Client: The target is an Imm59 family immunity protein from Listeria.

Target sequence: MKRIDELQNIIYVEKLPVNVYNDHDLQPFEVVLQKEEERYQVFSTNERAGLQGIIVNFHSEEEAFEDMIMKARLMKKNYY

Starting antibody Fv, with each chain numbered sequentially: VH: EVQLVESGGGLVQPGGSLRLSCAASGFSVSISSMSWVRQAPGKGLEWVASIRLSIGRIDYADSVKGRFTISADTSKNTAYLQMNSLRAEDTAVYYCARLGESLNRFGLWGQGTLVTVSS VL: DIQMTQSPSSLSASVGDRVTITCRASQDVIFFLAWYQQKPGKAPKLLIYSADNLQSGVPSRFSGSGSGTDFTLTISSLQPEDFATYYCQQGVNSRKTFGQGTKVEIK

A model of the two together, with the target as the first chain:
């Protein structure tokens, strides 16, 4: 709860290229976080909004947000 | 028991209006993504509209945009499809369906309600 | 919109046969591909989601595979109750689209 608020603030302040809980249609060069039953899935999109790399599954929402932020920072650095 | 029940279908003339209802039980429409999917006689499935109340998101198929309105009433746990300016090509069985958590498939369906648009 | 093309449009097979239905997307849908079974007069029933995940309560003779643009539904040993029409559906974005359907008839 408290940690998730901090992580959401990081996303906002740093203007990270993310799509959290299917907030919008997939766009190129974003990191997507979605929930599937008891798992949180994180993956990145390529220049065609298709899959870049692999999908990683987490049981913890906090761990999924941490992974998404790490990937989104790299994404922003490399492509923005 | 988790289920969806559609109602409100019937025979209507071109240019007319009709309102479909989808009563949900066993879960809350307020935290779900609800959709309408239709099937013309002898034809395949066509997504029509979706509503996601938690973020205020509504999406329509181009074929119905401007004529159909999806809505929901959380106090009645019911989704609606207001259909205006109906055309013959709108003739179909209309299914109410719920998208899964990741919004990529329709895991729960009603039994459908028939809308016939004919002069 | 993303076009979904199924093959074949219909087929006939005997009980016990292995049946394969394919679905091709006009652009990358990652693995957000679902398969449905629909019997006459009934609502569609979800069989497979996310390309290869079996929906709860669906017999293990059904399986899915594929990613990107090419997907396959397989029935390993066809049963009489599998007479139905099968649809694929992409769910990568808000505008869901379905394949045209494949009718499976039992000989």
């Amino acid at each position: 709860m408290k940690r998730i608020d901090e992580l959401q603030n990081i996303i906002y302040v740093e203007k990270l290229p993310v799509n959290v809980y299917n907030d919008h249609d997939l766009q190129p060069f974003e990191v997507v976080l979605q929930k599937e039953e008891e798992r949180y899935q994180v993956f990145s999109t390529n220049e065609r909004a298709g899959l870049q790399g692999i999908i990683v599954n987490f049981h913890s929402e906090e761990e999924a947000f941490e992974d998404m932020i790490m990937k989104a920072r790299l994404m922003k650095k490399n492509y923005y | 028991e988790v289920q969806l029940v559609e109602s409100g279908g019937g025979l209507v003339q071109p240019g007319g209006s009709l309102r479909l209802s989808c009563a949900a039980s066993g879960f809350s429409v307020s935290i779900s993504s609800m959709s309408w999917v239709r099937q013309a006689p002898g034809k395949g499935l066509e997504w029509v509209a979706s509503i996601r109340l938690s973020i205020g998101r509504i999406d329509y198929a181009d074929s119905v945009k401007g004529r159909f309105t999806i809505s929901a009433d959380t106090s009645k746990n019911t989704a609606y499809l207001q259909m205006n300016s109906l055309r013959a090509e709108d003739t179909a069985v209309y299914y109410c369906a719920r998208l899964g958590e990741s919004l990529n498939r329709f895991g729960l369906w009603g039994q459908g309600t028939l809308v016939t648009v004919s002069s | 919109d993303i076009q979904m093309t199924q093959s074949p449009s219909s087929l006939s097979a005997s009980v016990g046969d292995r049946v394969t239905i394919t679905c091709r997307a006009s652009q990358d849908v990652i693995f957000f591909l679902a398969w449905y079974q629909q019997k006459p007069g009934k609502a569609p029933k979800l069989l497979i989601y996310s390309a290869d995940n079996l929906q709860s309560g669906v017999p293990s003779r059904f399986s899915g595979s594929g990613s990107g643009t090419d997907f396959t539904l397989t029935i390993s040993s066809l049963q009489p109750e599998d007479f139905a029409t099968y649809y694929c559906q992409q769910g990568v974005n808000s505008r869901k689209t379905f394949g045209q359907g494949t009718k499976v008839e039992i000989k």

Consultant: All structures and binding effects here are computed rather than measured, and may be mistaken.

Client: Is binding gained or reduced with LC N93G?

Consultant: Reduced, by prediction. LC Asn93, in CDR-L3, rests against target Asp25. Glycine removes that side chain and may loosen the loop, though the variant has no reliable pose to confirm this.

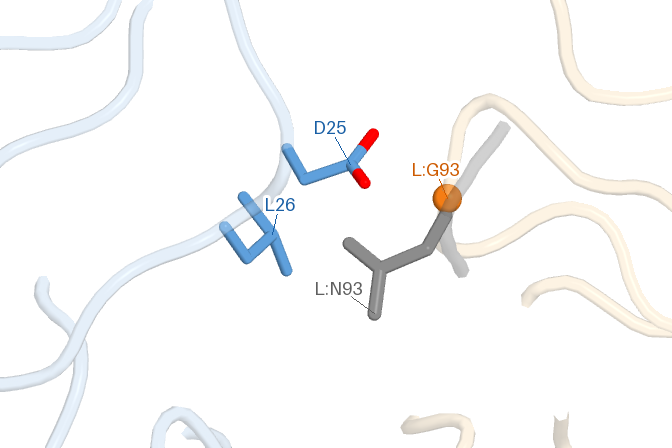
LC N93G beside target Asp25 and Leu26, with the old side chain gray, the new residue orange and the target blue. Only one of the repeated predictions is pictured each time, with dashes for its possible hydrogen bonds; the text counts only contacts that most of the models share.

Client: Can you tell me whether HC S102R damages the interface?

Consultant: Yes, predicted binding suffers greatly. HC Ser102, in CDR-H3, touches target Gln34 and hydrogen-bonds to target Glu36. Arginine might seem a natural partner for glutamate, but no dependable pose emerges. Perhaps it cannot fit where serine does.

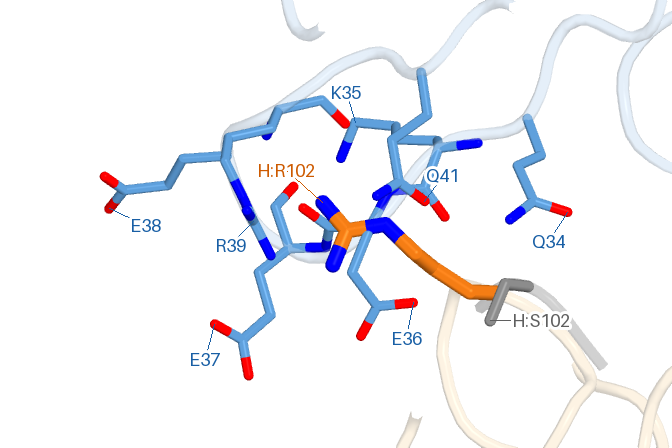
HC S102R overlaid on the baseline pose, near target Gln34, Lys35 and Glu36.

Client: State whether HC I55R+L103S+R105A with LC V92L is favourable for binding.

Consultant: Strongly unfavourable in the prediction. In the baseline, HC Ile55 grazes target Asp23, HC Leu103 lies against target Asn22, HC Arg105 pairs with target Glu36, and LC Val92 meets target Leu26. Alanine cannot keep that salt bridge, but the variant's placement is uncertain and no single change can be blamed.

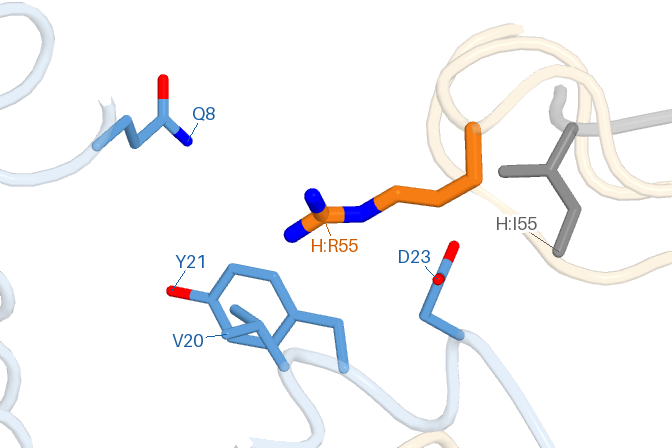
HC I55R with target Gln8, Val20, Tyr21 and Asp23.

Client: Is binding gained or reduced with HC S102D+L103F and LC Y49W+N93D?

Consultant: Sharply reduced, the model suggests, with no trustworthy pose. Aspartates at HC 102 and LC 93 could be repelled by target Glu36 and Asp25 respectively. HC Phe103 adds bulk by target Asn22, and replacing framework LC Tyr49 removes a hydrogen bond to target Glu37. Any of these could contribute.

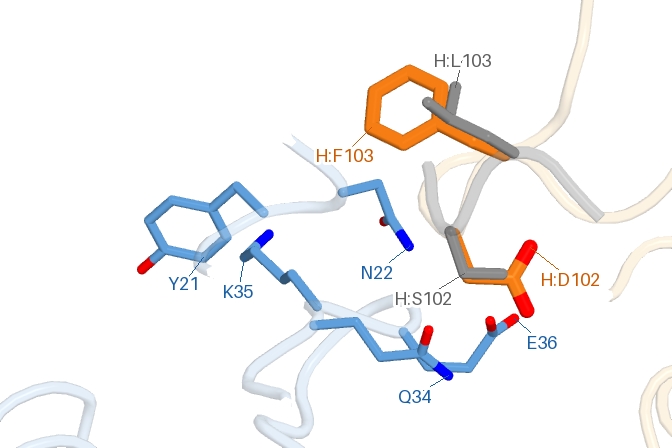
HC S102D+L103F overlaid on the baseline pose, near target Asn22, Gln34 and Glu36.

Client: Does HC R52T with LC S94Y damage the interface?

Consultant: Yes, binding likely suffers badly. HC Arg52, in CDR-H2, hydrogen-bonds to the backbone of target Tyr21 and Asn22, while LC Ser94 holds target Asp25 through both backbone and side chain. Threonine may be too short and tyrosine too large, but the new contacts cannot be modelled reliably.

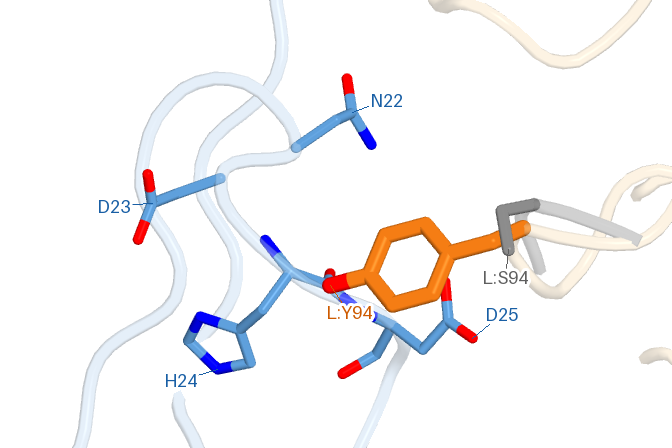
LC S94Y overlaid on the baseline pose, beside target Asn22 through Asp25.

Client: Is LC F31K favourable or unfavourable?

Consultant: Favourable for predicted binding, so it enters the baseline. LC Phe31, in CDR-L1, leans on target Ile55, whereas lysine finds no lasting partner. The contacts don't explain the gain, though a positive charge may suit this acidic target.

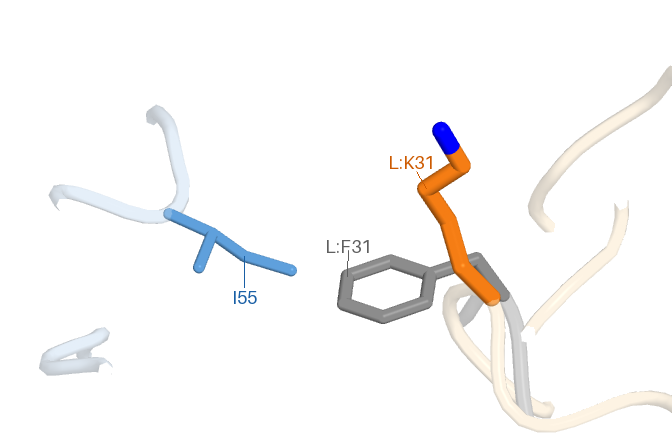
LC F31K with target Ile55.

Client: Is binding gained or reduced with HC R105Y and LC F32N+S50H+N53E?

Consultant: Reduced, as modelled, and the binder sits differently. HC 105 loses its salt bridge to target Glu36. LC 32 leaves target Gln34 and Phe43 to hydrogen-bond with the backbone of target Asn57, while LC His50 and Glu53 settle against target Ile54. These contacts apparently cannot replace the original ones.

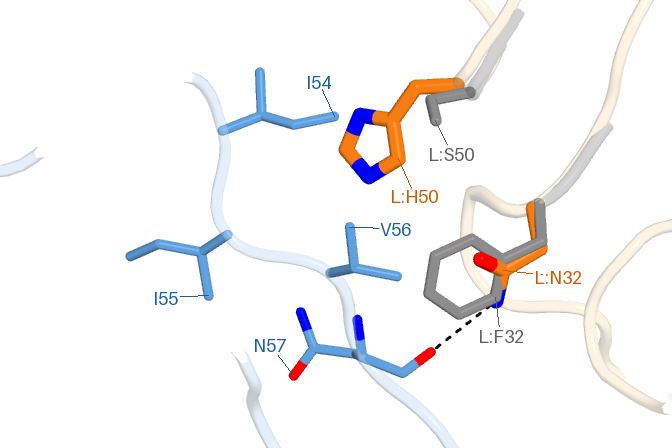
LC F32N+S50H near target Ile54 through Asn57, with the old binder overlaid on the new pose.

Client: Would HC R57L+R105H with LC D28S+N53L harm the interface?

Consultant: Yes, binding likely suffers. HC 57 loses its salt bridge to target Asp25, and HC His105 merely rests against target Glu36. LC 28 lets go of target Gly50 and Leu51, while LC 53 still only brushes target Arg39. HC Glu101 and Ser102 gain backbone hydrogen bonds to target Glu36, but that also puts two glutamates close together.

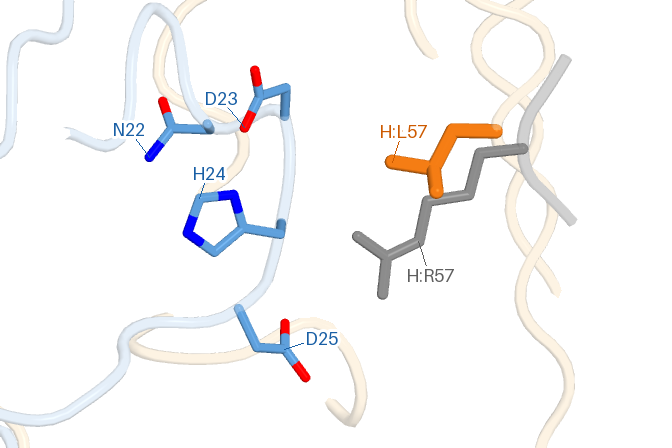
HC R57L beside target Asn22 through Asp25.

Client: State whether HC N104R+R105Y is favourable or unfavourable.

Consultant: Favourable by prediction, and both changes join the baseline. HC Asn104 only skims target Glu36, but arginine hydrogen-bonds to target Asn22 and Gln34. HC Tyr105 gives up the salt bridge to target Glu36. HC Ser102 trades its bond with that glutamate for a backbone bond to target Asn22, and LC Ser50 picks up the glutamate. The wider polar network plausibly outweighs the lost charge pair, though neither change is tested alone.

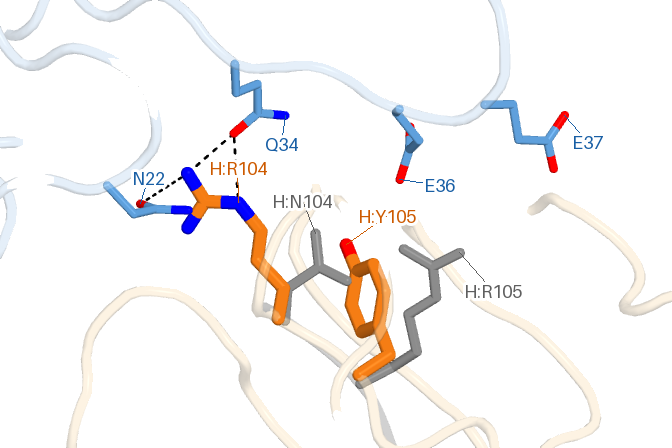
HC N104R+R105Y with target Asn22, Gln34, Glu36 and Glu37.

Client: Is binding gained or reduced with HC L103G and LC V29I?

Consultant: Neither; predicted binding is about the same, so the baseline stays. HC Leu103 now only grazes target Tyr21 and Asn22, so glycine probably sacrifices little. LC 29 has no stable target contact either way. HC Ile55 gains packing on target Asp23, while LC Asp28 releases target Gly50 and Leu51.

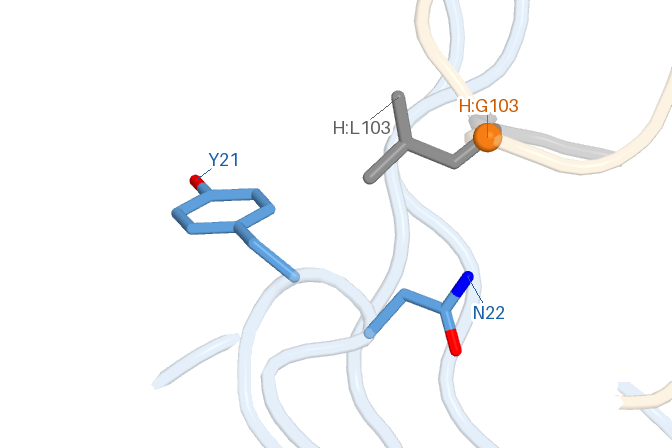
HC L103G beside target Tyr21 and Asn22.

Client: Can you tell me whether HC R57V+L103I with LC F32Y+S50E damages the interface?

Consultant: Yes, predicted binding drops steeply, with no credible pose. HC Val57 cannot form a salt bridge with target Asp25, and LC Glu50 puts an acid where serine bonds to target Glu36. LC Tyr32 adds a hydroxyl near target Phe43, and HC Ile103 alters a marginal contact. The charge changes are plausible causes, but unproven.

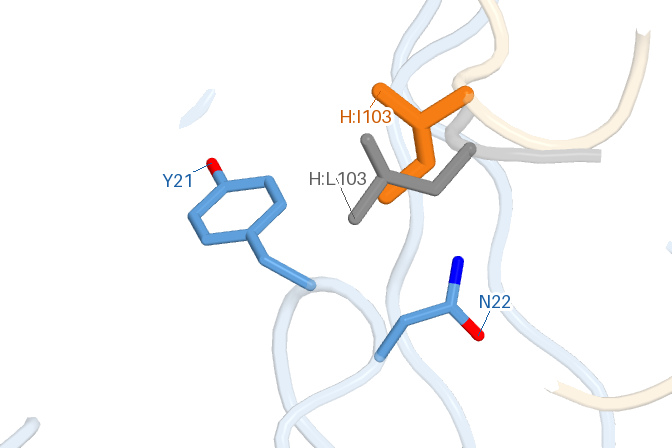
HC L103I overlaid on the baseline pose, beside target Tyr21 and Asn22.

Client: Is LC S94N favourable or unfavourable?

Consultant: Unfavourable, the model says. Asparagine keeps the backbone hydrogen bond to target Asp25 but loses the side-chain one, and LC Asp28 loses its bond to the backbone of target Leu51. Serine's short hydroxyl seems to fit here better than a larger polar group.

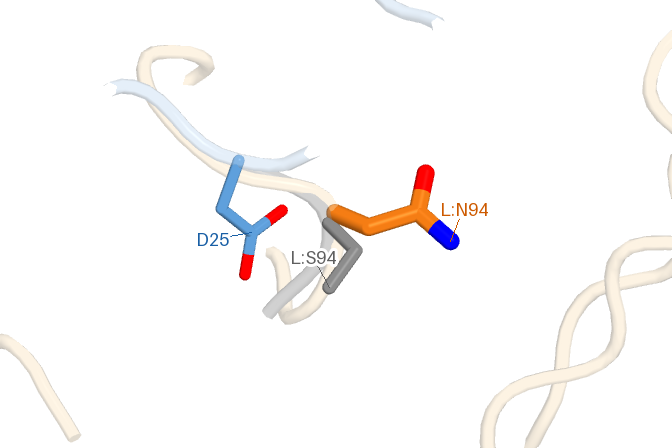
LC S94N with target Asp25.

Client: Is binding gained or reduced with HC S102G and LC F32I?

Consultant: Greatly reduced in the prediction. HC Gly102 keeps the backbone bond to target Asn22 and adds one to target Lys35. LC Ile32, however, loses the ring's packing against target Gln34 and Phe43, only brushing the glutamine. That is the more visible loss, although glycine's flexibility could also cost something.

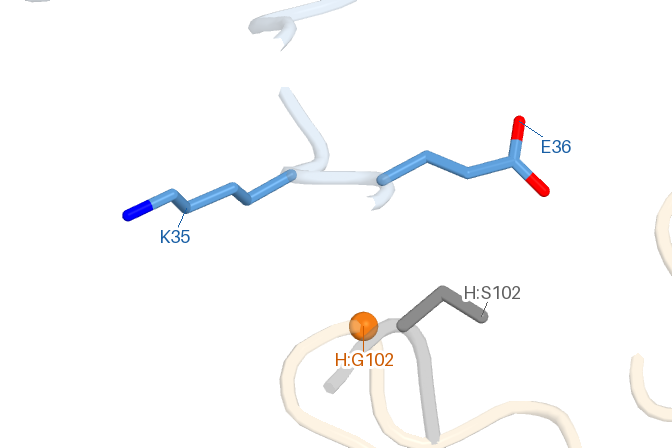
HC S102G with target Lys35 and Glu36.

Client: Does HC S54D with LC K96P damage the interface?

Consultant: Yes, binding likely suffers severely. Neither position holds the target before or after, yet LC Asp28 loses target Gly50 and Leu51, and LC Ile30 loses target Phe43. The effect looks indirect: proline may distort CDR-L3, and both changes make the binder more negative.

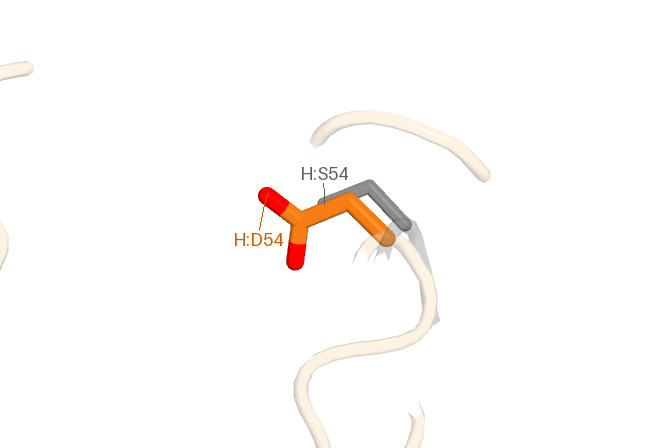
HC S54D, with no target residue close enough to draw.

Client: State whether HC V29I+I31S+L103G with LC Q55L is favourable or unfavourable.

Consultant: Favourable for computed binding, and all four enter the baseline. HC 29 and 31, in CDR-H1, stay clear of the target, HC Gly103 drops a faint contact, and LC Leu55 just reaches target Glu37. HC Ile55 gains packing on target Asp23, and LC Phe32 on target Ile55. LC Asp28 and Ile30 lose the same contacts as in the previous step, so those look dispensable. No single change can take the credit.

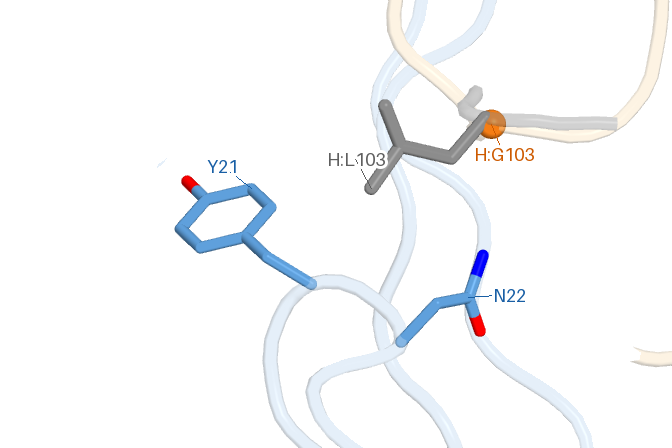
HC L103G near target Tyr21 and Asn22.

Client: Is binding gained or reduced with HC G100T and LC D52S+L55Q+V92A?

Consultant: Neither; predicted binding barely moves, and the baseline stands. HC Thr100 adds a hydrogen bond to target Glu36, as do the backbones of HC Glu101 and Ser102. The LC positions touch the target faintly or not at all, before and after. LC Phe32 loses target Ile55, and LC Asn93 its bond to the backbone of target Leu26, perhaps cancelling the gains.

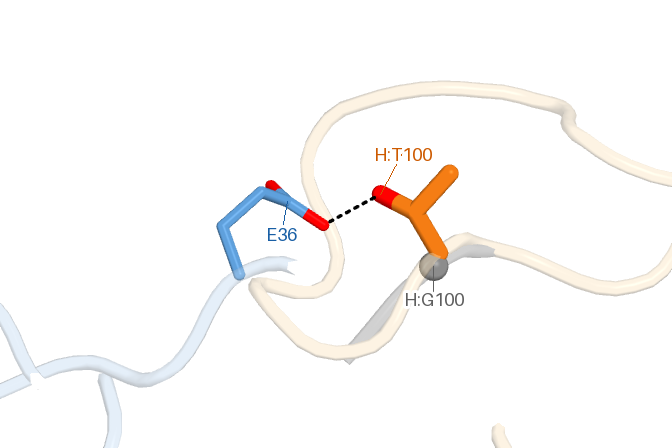
HC G100T with target Glu36.

Client: Which design is best overall?

Consultant: The one carrying HC V29I+I31S+L103G+N104R+R105Y and LC F31K+Q55L. Its predicted binding is far better than the start's, and its interface is modelled with confidence.

Final sequence: VH: EVQLVESGGGLVQPGGSLRLSCAASGFSISSSSMSWVRQAPGKGLEWVASIRLSIGRIDYADSVKGRFTISADTSKNTAYLQMNSLRAEDTAVYYCARLGESGRYFGLWGQGTLVTVSS VL: DIQMTQSPSSLSASVGDRVTITCRASQDVIKFLAWYQQKPGKAPKLLIYSADNLLSGVPSRFSGSGSGTDFTLTISSLQPEDFATYYCQQGVNSRKTFGQGTKVEIK

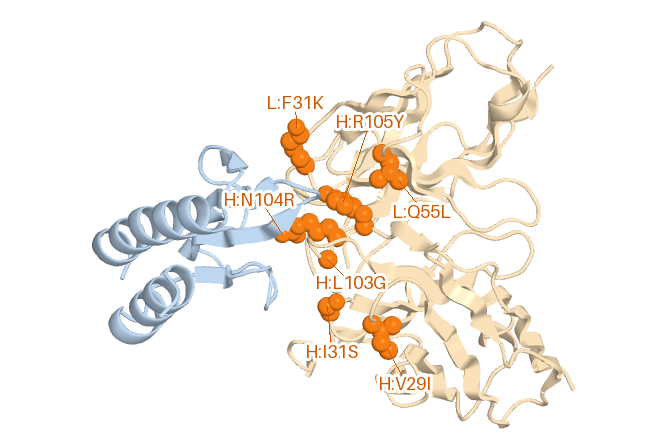
The final complex, target pale blue and binder pale orange, with side chains that differ from the start as orange spheres.

Client: What does this target want from a binder?

Consultant: The predictions favour polar partners for the target loop from Tyr21 to Leu26: long, positive arginines at HC 52 and 57, asparagine at LC 93 and a small hydroxyl at LC 94. For the target stretch from Gln34 to Glu37, they favour HC Glu101 paired with target Lys35, a compact HC Ser102, and HC Arg104 alongside Tyr105, with LC Tyr49 packing nearby. The target's hydrophobic Phe43, Leu51 and Ile55 suit LC Phe32 and Ile30. LC 31 does better with lysine than phenylalanine, and HC 103 needs no side chain.

They disfavour larger residues at HC 102 or LC 94, glycine at LC 93, losing the ring at LC 32, and new acids facing target Asp25 or Glu36. The evidence is clearest for LC 31, 93 and 94 and HC 102, where changes are tested alone.